Researcher: The target is a YqcC-like domain-containing protein from Moritella.

Target sequence: MTIYLQVQQLLVAIEAELKNTSLWNSVTPSAEALASTTPFCIDTMPFTDWLQFIFLVKMRQLVVMQMPLPHKMAIQPMAEEAFKSLTVDTGELLSLILSFDQLLNTNS

Starting nanobody, numbered sequentially along the chain: QLQLVESGGGLVQAGGSLRLSCTASGSAYAMGWFRQGPGKEREFVAYINVDSGSTYYADSVKGRFTISRDNAKNTLYLQMNSLKSEDTAVYYCAARESPGSLDYVWGKGTRVTVSS

Here is the predicted structure of the unmutated complex.
Amino acid sequence: MTIYLQVQQLLVAIEAELKNTSLWNSVTPSAEALASTTPFCIDTMPFTDWLQFIFLVKMRQLVVMQMPLPHKMAIQPMAEEAFKSLTVDTGELLSLILSFDQLLNTNS
Amino acid sequence: QLQLVESGGGLVQAGGSLRLSCTASGSAYAMGWFRQGPGKEREFVAYINVDSGSTYYADSVKGRFTISRDNAKNTLYLQMNSLKSEDTAVYYCAARESPGSLDYVWGKGTRVTVSS
């Protein structure tokens, strides 16, 4: 299984889990919020919106175009911190994000 | 290539203070601290937006740790007060070279041990 197929499968699972936990947002952030240069857009949107509207979008583009993938990420530590204030069970979502970090950082 | 060198780690008693430094060899637009305790995953500690000066902290360190930056020295600091045994970890400096990148440039880490 190619790295791109493995990444694609994790992206599908992350989207599905965002929907399963009702963290999937039907309202798109403003163009100004999406243009934030702060990591994870922490100044303009919730972490789950960053996952949905920035992370998933960018990663799918890289997979489709078979572009070089990131290999020095730390998304799971930020997710762990952001999810502390959520009332839903984020255990599966955190596990998927950890798997994503491990997959790409291990193959550098 | 941007390189990061941490310093200031060491052994300190609980309740004590320590100041970590991270010197960058080039431009970064965001910098922060992460840590990894024994047998744990790497966790977020603090970060600073270099341009706006805005700071963000993990709940476990709020009120005890202060992140700051000296732009003239291209150096990031972490002032750690009221240290606890659970703060024992290797502390990593991290930086982003460009907006929109998902990758960090990582330092090699500096060890902090808090004894009871």
């Amino acid at each position: 299984m190619t790295i791109y197929l493995q990444v694609q499968q994790l992206l599908v699972a992350i989207e599905a889990e965002l929907k399963n936990t009702s963290l999937w947002n039907s309202v798109t952030p403003s163009a100004e919020a999406l243009a934030s240069t702060t990591p994870f857009c922490i100044d303009t949107m919730p972490f789950t919106d960053w996952l949905q509207f920035i992370f998933l979008v960018k990663m799918r583009q890289l997979v489709v175009m078979q572009m070089p993938l990131p290999h020095k990420m730390a998304i799971q530590p930020m997710a762990e911190e952001a999810f502390k204030s959520l009332t839903v069970d984020t255990g599966e979502l955190l596990s998927l994000i950890l798997s994503f970090d491990q997959l790409l950082n291990t193959n550098s | 290539q941007l390189q990061l060198v941490e310093s200031g780690g060491g052994l300190v008693q609980a309740g004590g203070s320590l100041r970590l430094s991270c010197t960058a060899s080039g431009s970064a637009y965001a910098m922060g601290w992460f840590r990894q305790g024994p047998g744990k995953e790497r966790e977020f500690v603090a970060y600073i937006n270099v341009d706006s000066g805005s700071t963000y902290y993990a709940d476990s360190v709020k009120g005890r740790f202060t992140i700051s930056r000296d732009n003239a020295k291209n150096t990031l600091y972490l002032q750690m007060n009221s240290l606890k045994s659970e703060d024992t970890a290797v502390y990593y400096c991290a930086a982003r070279e460009s907006p929109g990148s998902l990758d960090y440039v990582w330092g090699k880490g500096t060890r902090v041990t808090v004894s009871s």

Modeller: All structures and binding effects here are inferred by computation rather than measured.

Researcher: What happens when the binder's leucine 102 changes to valine and tyrosine 104 to glutamine?

Modeller: Predicted affinity is much lower. Both sit in the CDR3 loop. Leu102 nestles among the target's Trp50, Phe55, Lys58, Met59, Pro70 and Met73, while Tyr104 touches target Ala74 and shares a backbone hydrogen bond with Lys72. The variant has no reliable pose, but valine may be too short for that largely hydrophobic pocket.

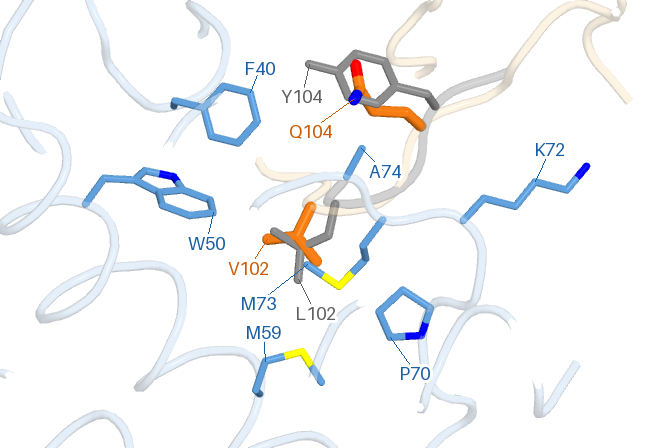
Leucine 102 to valine and tyrosine 104 to glutamine near target Trp50, Met59 and Lys72, with old side chains gray, new ones orange and target residues blue. Each close-up shows one of several predicted models, with close polar atoms joined by dashes; only those that persist from model to model count as bonds in the text.

Researcher: What about aspartate 103 to glutamate with tyrosine 104 to arginine?

Modeller: That gives a large predicted loss. The binder's Asp103 rests against target Pro70 and Lys72 and hydrogen-bonds to the backbone of His71 and Lys72. The new contacts are uncertain. Glutamate keeps the charge but may overreach those bonds, and arginine could repel target Lys72.

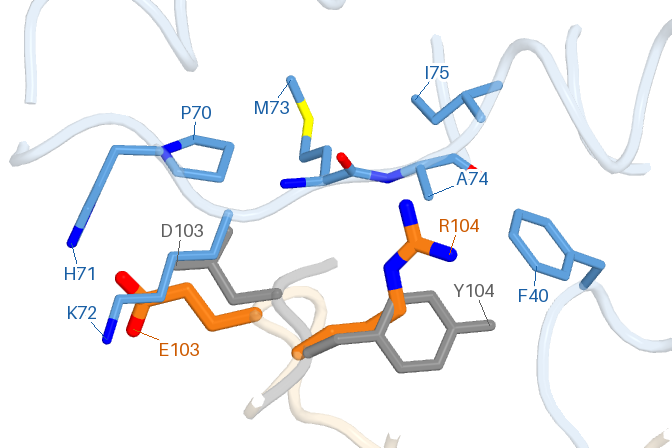
Aspartate 103 to glutamate and tyrosine 104 to arginine, overlaid on the baseline pose near target His71 and Lys72.

Researcher: And tyrosine 29 to leucine with glycine 100 to glutamate?

Modeller: Predicted affinity is about the same, so the starting design remains the baseline. Tyr29 in CDR1 only grazes target Thr37, and leucine makes no lasting contact. In CDR3, Glu100 keeps glycine's hydrogen bond to target Lys58. That bond uses the binder's backbone, which may explain the tolerance.

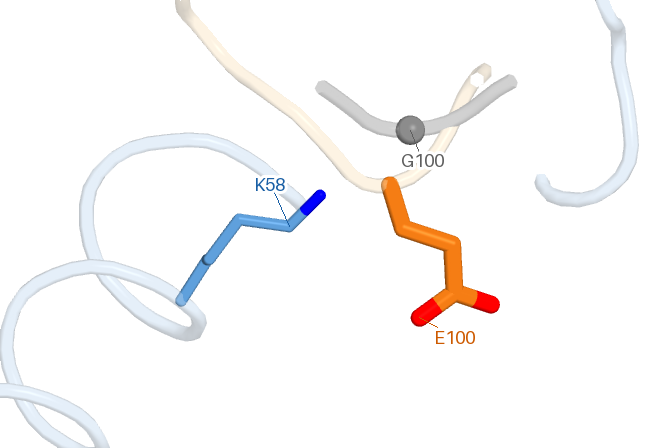
Glycine 100 to glutamate beside target Lys58.

Researcher: How does tyrosine 56 to arginine with serine 101 to asparagine fare?

Modeller: The modelled interface deteriorates sharply. Tyr56, at the end of CDR2, lies against target Ile42, whereas Ser101 in CDR3 just brushes target Lys58. The variant cannot be placed with confidence. Charged arginine may be a poor partner for isoleucine, though neither change is isolated.

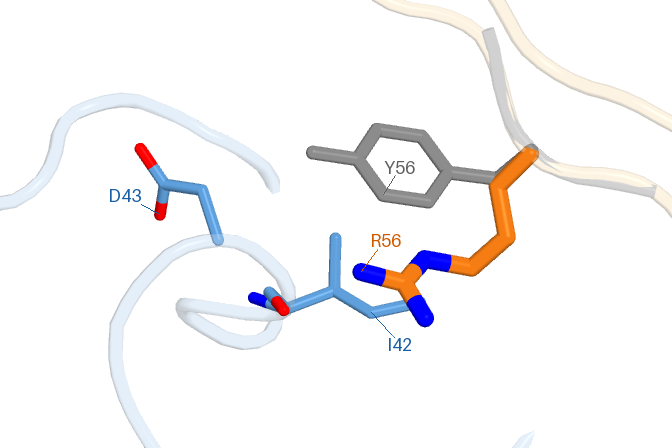
Tyrosine 56 to arginine, overlaid on the baseline pose near target Ile42 and Asp43.

Researcher: What about tyrosine 56 to asparagine with glycine 100 to tyrosine?

Modeller: This is expected to reduce affinity, and no dependable pose emerges. Small, polar asparagine would probably cover target Ile42 less well than a ring does. A bulky tyrosine at binder position 100 might also disturb the backbone bond to target Lys58.

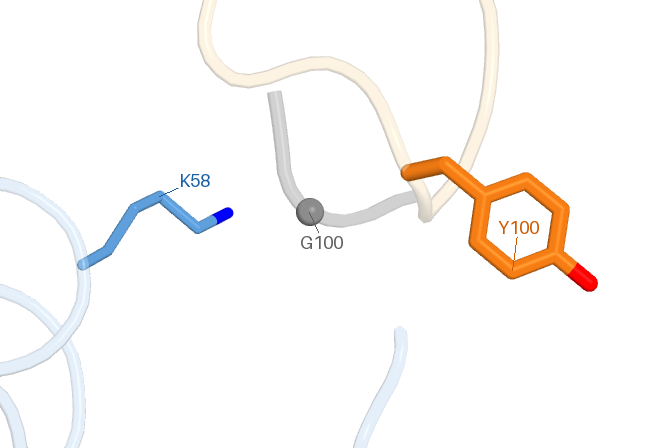
Glycine 100 to tyrosine, overlaid on the baseline pose beside target Lys58.

Researcher: And leucine 102 to isoleucine with aspartate 103 to serine?

Modeller: The variant is predicted to bind far more weakly, with its placement unresolved. Isoleucine is as hydrophobic as leucine but branches nearer the backbone, which may fit the target's pocket poorly. Serine may not reach the target backbone at His71 and Lys72 as aspartate does.

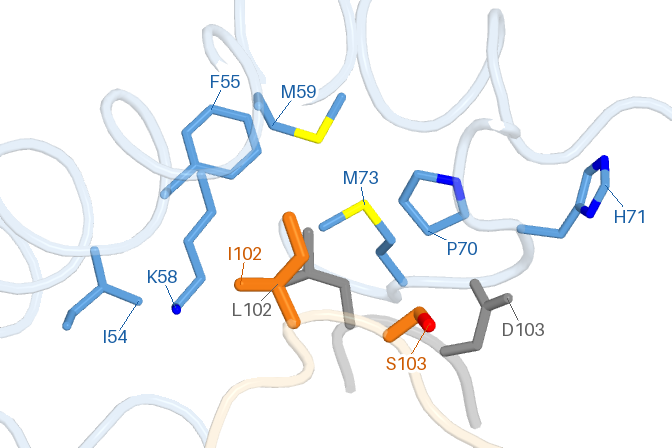
Leucine 102 to isoleucine and aspartate 103 to serine near target Phe55, Pro70 and His71.

Researcher: What follows from tyrosine 56 to isoleucine with leucine 102 to tyrosine?

Modeller: A large predicted loss, without a trustworthy pose. Tyrosine may be too long and rigid for the space leucine fills between target Phe55, Met59 and Met73. The binder also gives up its ring against target Ile42, so either change could contribute.

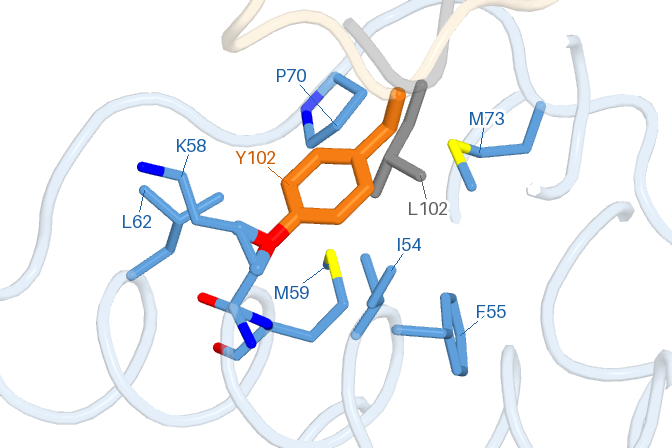
Leucine 102 to tyrosine among target Phe55, Met59, Pro70 and Met73.

Researcher: How about aspartate 103 to tyrosine with tyrosine 104 to valine?

Modeller: Predicted affinity falls steeply, and the new contacts cannot be assigned. A bulky ring is unlikely to reproduce aspartate's compact hydrogen bonding to the target backbone. Valine could in principle keep the neighbouring backbone bond to target Lys72, so its role is unclear.

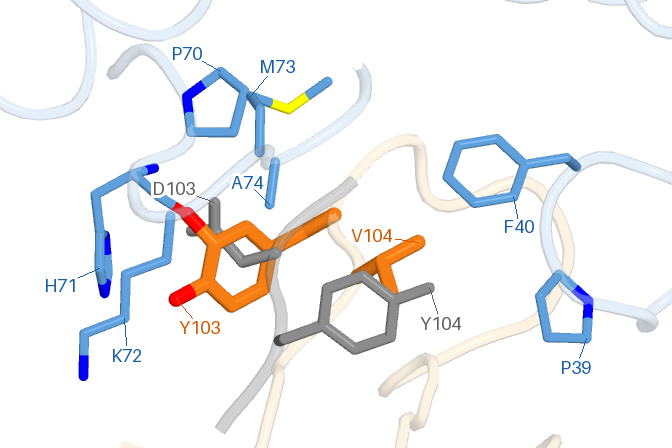
Aspartate 103 to tyrosine and tyrosine 104 to valine near target Pro70, Lys72 and Ala74.

Researcher: What about tyrosine 47 to arginine with glycine 100 to tyrosine?

Modeller: Predicted affinity is lower. Tyr47, at the start of CDR2, lies against target Thr38 and Pro39. Aromatic faces pair well with proline, and flexible arginine may not replace that fit. With no settled pose, the ring added at binder position 100 is also a possible cause.

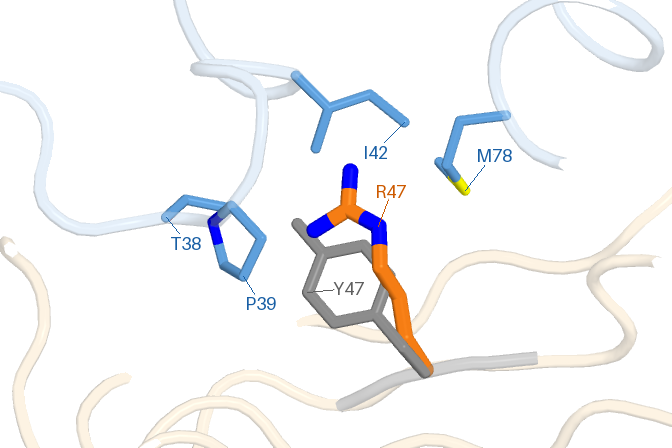
Tyrosine 47 to arginine, overlaid on the baseline pose near target Thr38 and Pro39.

Researcher: And aspartate 103 to histidine with tyrosine 104 to serine?

Modeller: These are expected to reduce affinity greatly, and the binding geometry is uncertain. Histidine lacks the carboxylate that seems suited to the target backbone at His71 and Lys72. Serine offers less surface than tyrosine to target Ala74, though that need not be the cause.

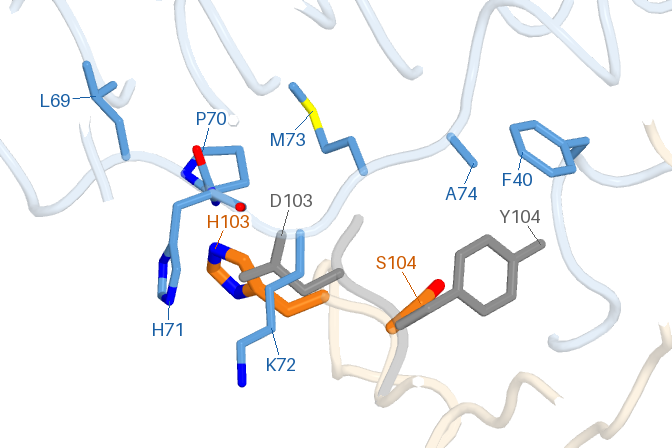
Aspartate 103 to histidine and tyrosine 104 to serine, overlaid on the baseline pose near target His71, Lys72 and Ala74.

Researcher: What does tyrosine 56 to glutamine with aspartate 103 to threonine do?

Modeller: The modelled interface deteriorates severely, leaving no reliable pose. Two separate patches may suffer together: glutamine removes the ring on target Ile42, and neutral threonine replaces the carboxylate that holds the target backbone at His71 and Lys72.

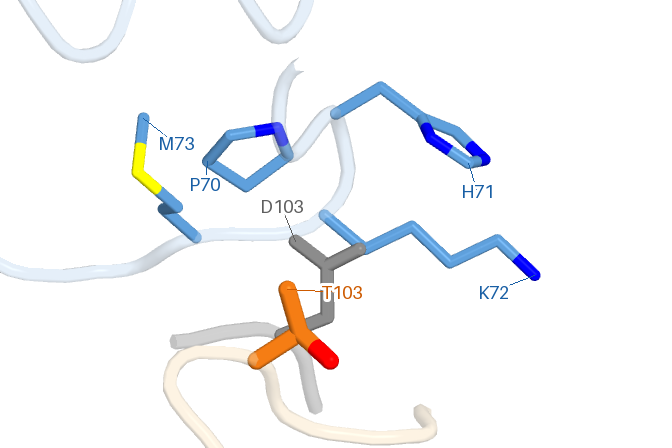
Aspartate 103 to threonine, overlaid on the baseline pose near target Pro70, His71 and Lys72.

Researcher: And tyrosine 47 to serine with tyrosine 56 to leucine?

Modeller: This variant is predicted to bind more weakly. The two binder rings cover target Thr38, Pro39 and Ile42. Their replacements cannot be located confidently, but smaller side chains, especially serine, would probably leave that loop less well covered.

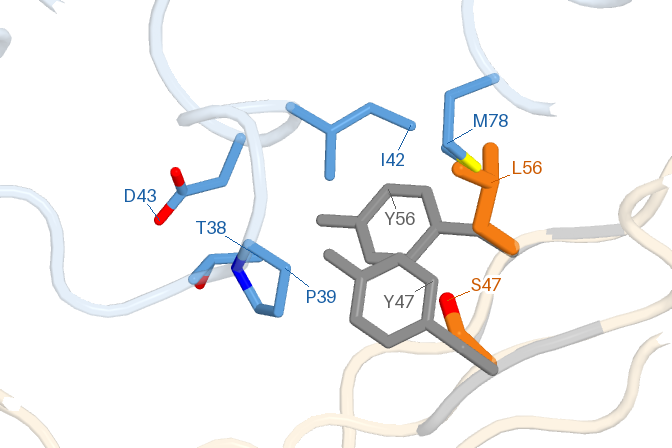
Tyrosine 47 to serine and tyrosine 56 to leucine, overlaid on the baseline pose near target Thr38, Pro39 and Ile42.

Researcher: What about glycine 100 to valine with tyrosine 104 to tryptophan?

Modeller: That gives a large predicted gain, and both changes enter the baseline. Val100 keeps the backbone bond to target Lys58. Trp104 keeps the one to target Lys72 and now lies against Pro39 and Phe40 instead of Ala74. Elsewhere, binder Phe34 gains contact with target Met78, and binder Tyr47 hydrogen-bonds to the backbone of target Pro39. The larger ring may seat that target loop better, while valine may stiffen CDR3, but their contributions cannot be separated.

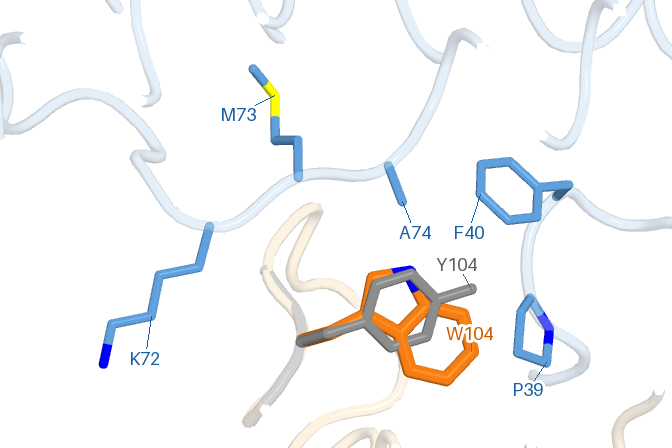
Tyrosine 104 to tryptophan near target Pro39, Phe40, Lys72 and Ala74.

Researcher: From that baseline, how about valine 100 to aspartate with aspartate 103 to histidine?

Modeller: Predicted affinity is far lower, with no convincing pose. Aspartate near target Lys58 looks attractive by charge, but valine's bond there needs only the backbone. Any attraction apparently fails to offset removing the carboxylate that binds target His71 and Lys72.

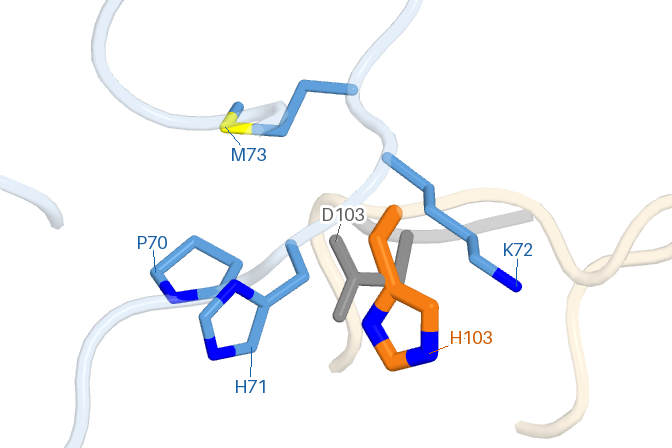
Aspartate 103 to histidine near target Pro70, His71 and Lys72.

Researcher: And tyrosine 47 to lysine with arginine 96 to aspartate?

Modeller: The predicted loss is large. Binder Tyr47 and Arg96, at the base of CDR3, both press against target Pro39, and the tyrosine also bonds to its backbone and touches Thr38. The new arrangement is unresolved, but lysine lacks the ring and aspartate lacks arginine's reach, so both may weaken the hold on that loop.

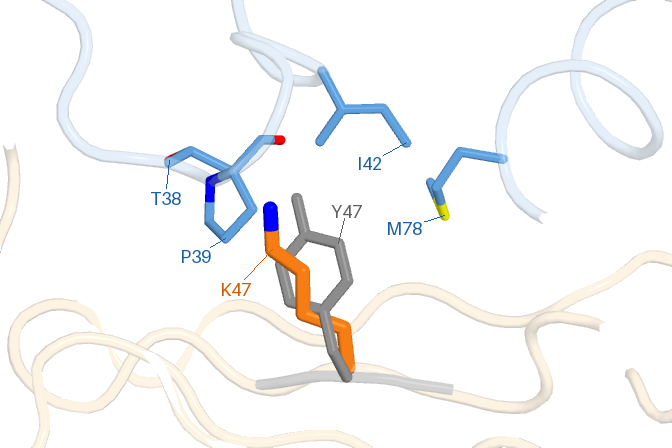
Tyrosine 47 to lysine, overlaid on the baseline pose near target Thr38 and Pro39.

Researcher: What about proline 99 to threonine with aspartate 103 to leucine?

Modeller: Binding is predicted to be much weaker, and the variant has no clear placement. Binder Pro99 touches target Thr37 and may help shape CDR3. Leucine is close to aspartate in shape, but its side chain cannot hydrogen-bond to the target backbone, which plausibly contributes.

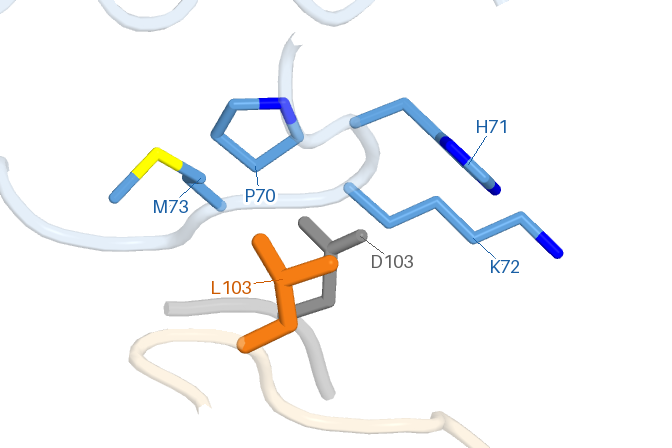
Aspartate 103 to leucine near target Pro70, His71 and Lys72.

Researcher: How does asparagine 49 to threonine with tryptophan 104 to asparagine fare?

Modeller: The pair is expected to enhance affinity and joins the baseline. In CDR2, Thr49 rests against target Thr38, where asparagine makes a hydrogen bond. Asn104 gives up tryptophan's contacts with target Pro39 and Phe40 but keeps the backbone bond to Lys72. Binder Tyr47 gains target Phe40 and Met78 while losing its hydrogen bond to Pro39, and binder Leu102 loses touch with target Lys58. The repacking may compensate for the missing ring, though neither change can be credited alone.

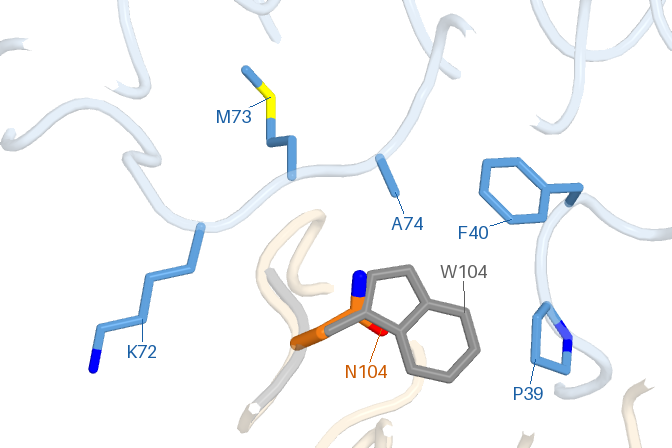
Tryptophan 104 to asparagine near target Pro39, Phe40 and Lys72.

Researcher: And aspartate 103 to serine with asparagine 104 to alanine?

Modeller: The modelled interface deteriorates, and the binder adopts a different pose. Ser103 makes no stable contact, and Ala104 only skims target Ile42. Their predecessors' bonds to target His71 and Lys72 are gone, suggesting that this pair helps orient the binder.

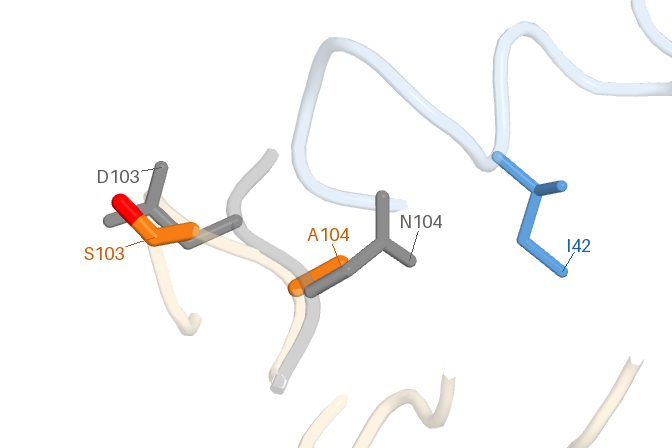
Aspartate 103 to serine and asparagine 104 to alanine near target Ile42, with the baseline binder overlaid on the variant's pose.

Researcher: What about arginine 96 to tryptophan with leucine 102 to methionine?

Modeller: Predicted affinity is much lower. In the baseline, Arg96 lies against target Pro39 and Phe40, and Leu102 fills the hydrophobic pocket. Tryptophan may crowd that loop, and flexible methionine may fit the pocket less snugly, but there is no dependable pose to distinguish these explanations.

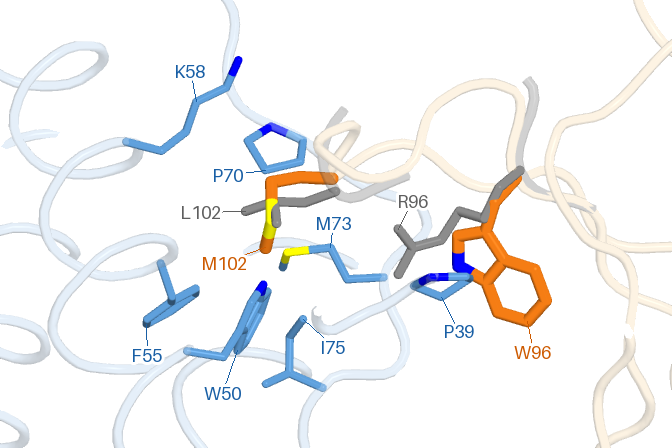
Arginine 96 to tryptophan and leucine 102 to methionine, overlaid on the baseline pose near target Pro39, Trp50 and Phe55.

Researcher: Which design comes out best overall?

Modeller: The one carrying asparagine 49 to threonine, glycine 100 to valine and tyrosine 104 to asparagine. It is predicted to bind far more tightly than the start, with a confidently modelled interface.

Final sequence: QLQLVESGGGLVQAGGSLRLSCTASGSAYAMGWFRQGPGKEREFVAYITVDSGSTYYADSVKGRFTISRDNAKNTLYLQMNSLKSEDTAVYYCAARESPVSLDNVWGKGTRVTVSS

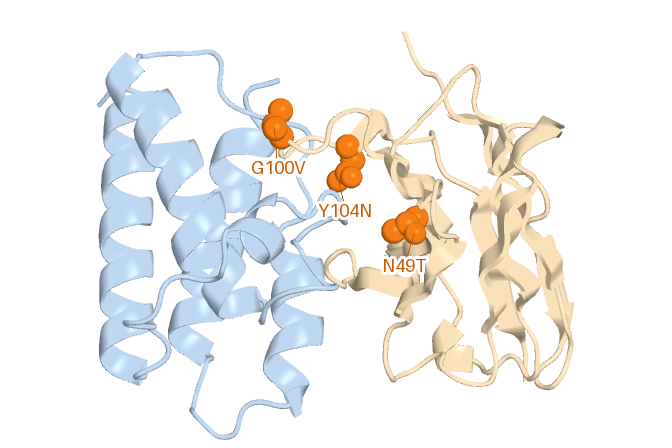
The final complex, with the target pale blue, the binder pale orange and side chains that differ from the start as orange spheres.

Researcher: So what does this target want from a binder?

Modeller: The predictions favor leucine at binder position 102, in the pocket formed by target Trp50, Phe55, Met59, Pro70 and Met73. Beside it they favor aspartate at 103, bonding to the target backbone at His71 and Lys72. Every variant replacing either has lower predicted affinity, even with similar side chains, although each also carries a second change.

They also favor covering the target loop from Thr37 to Ile42 with the binder's Tyr47 and Tyr56 rings, supported by Thr49, Arg96 and Pro99. Framework Phe34 and Phe44 meet target Pro77 and Met78, and binder Trp106 bonds to the backbone of target Lys72, though no variant tests those three.

Binder positions 100 and 104 bond through their backbones and appear more adaptable. Glycine, glutamate and valine are accommodated at 100, and tyrosine, tryptophan and asparagine at 104, with Val100 and Asn104 alongside Thr49 the best predicted combination. The predictions argue against reshaping Leu102, replacing Asp103, removing the rings at 47 and 56 and, more tentatively, replacing Arg96 or putting tyrosine at 100.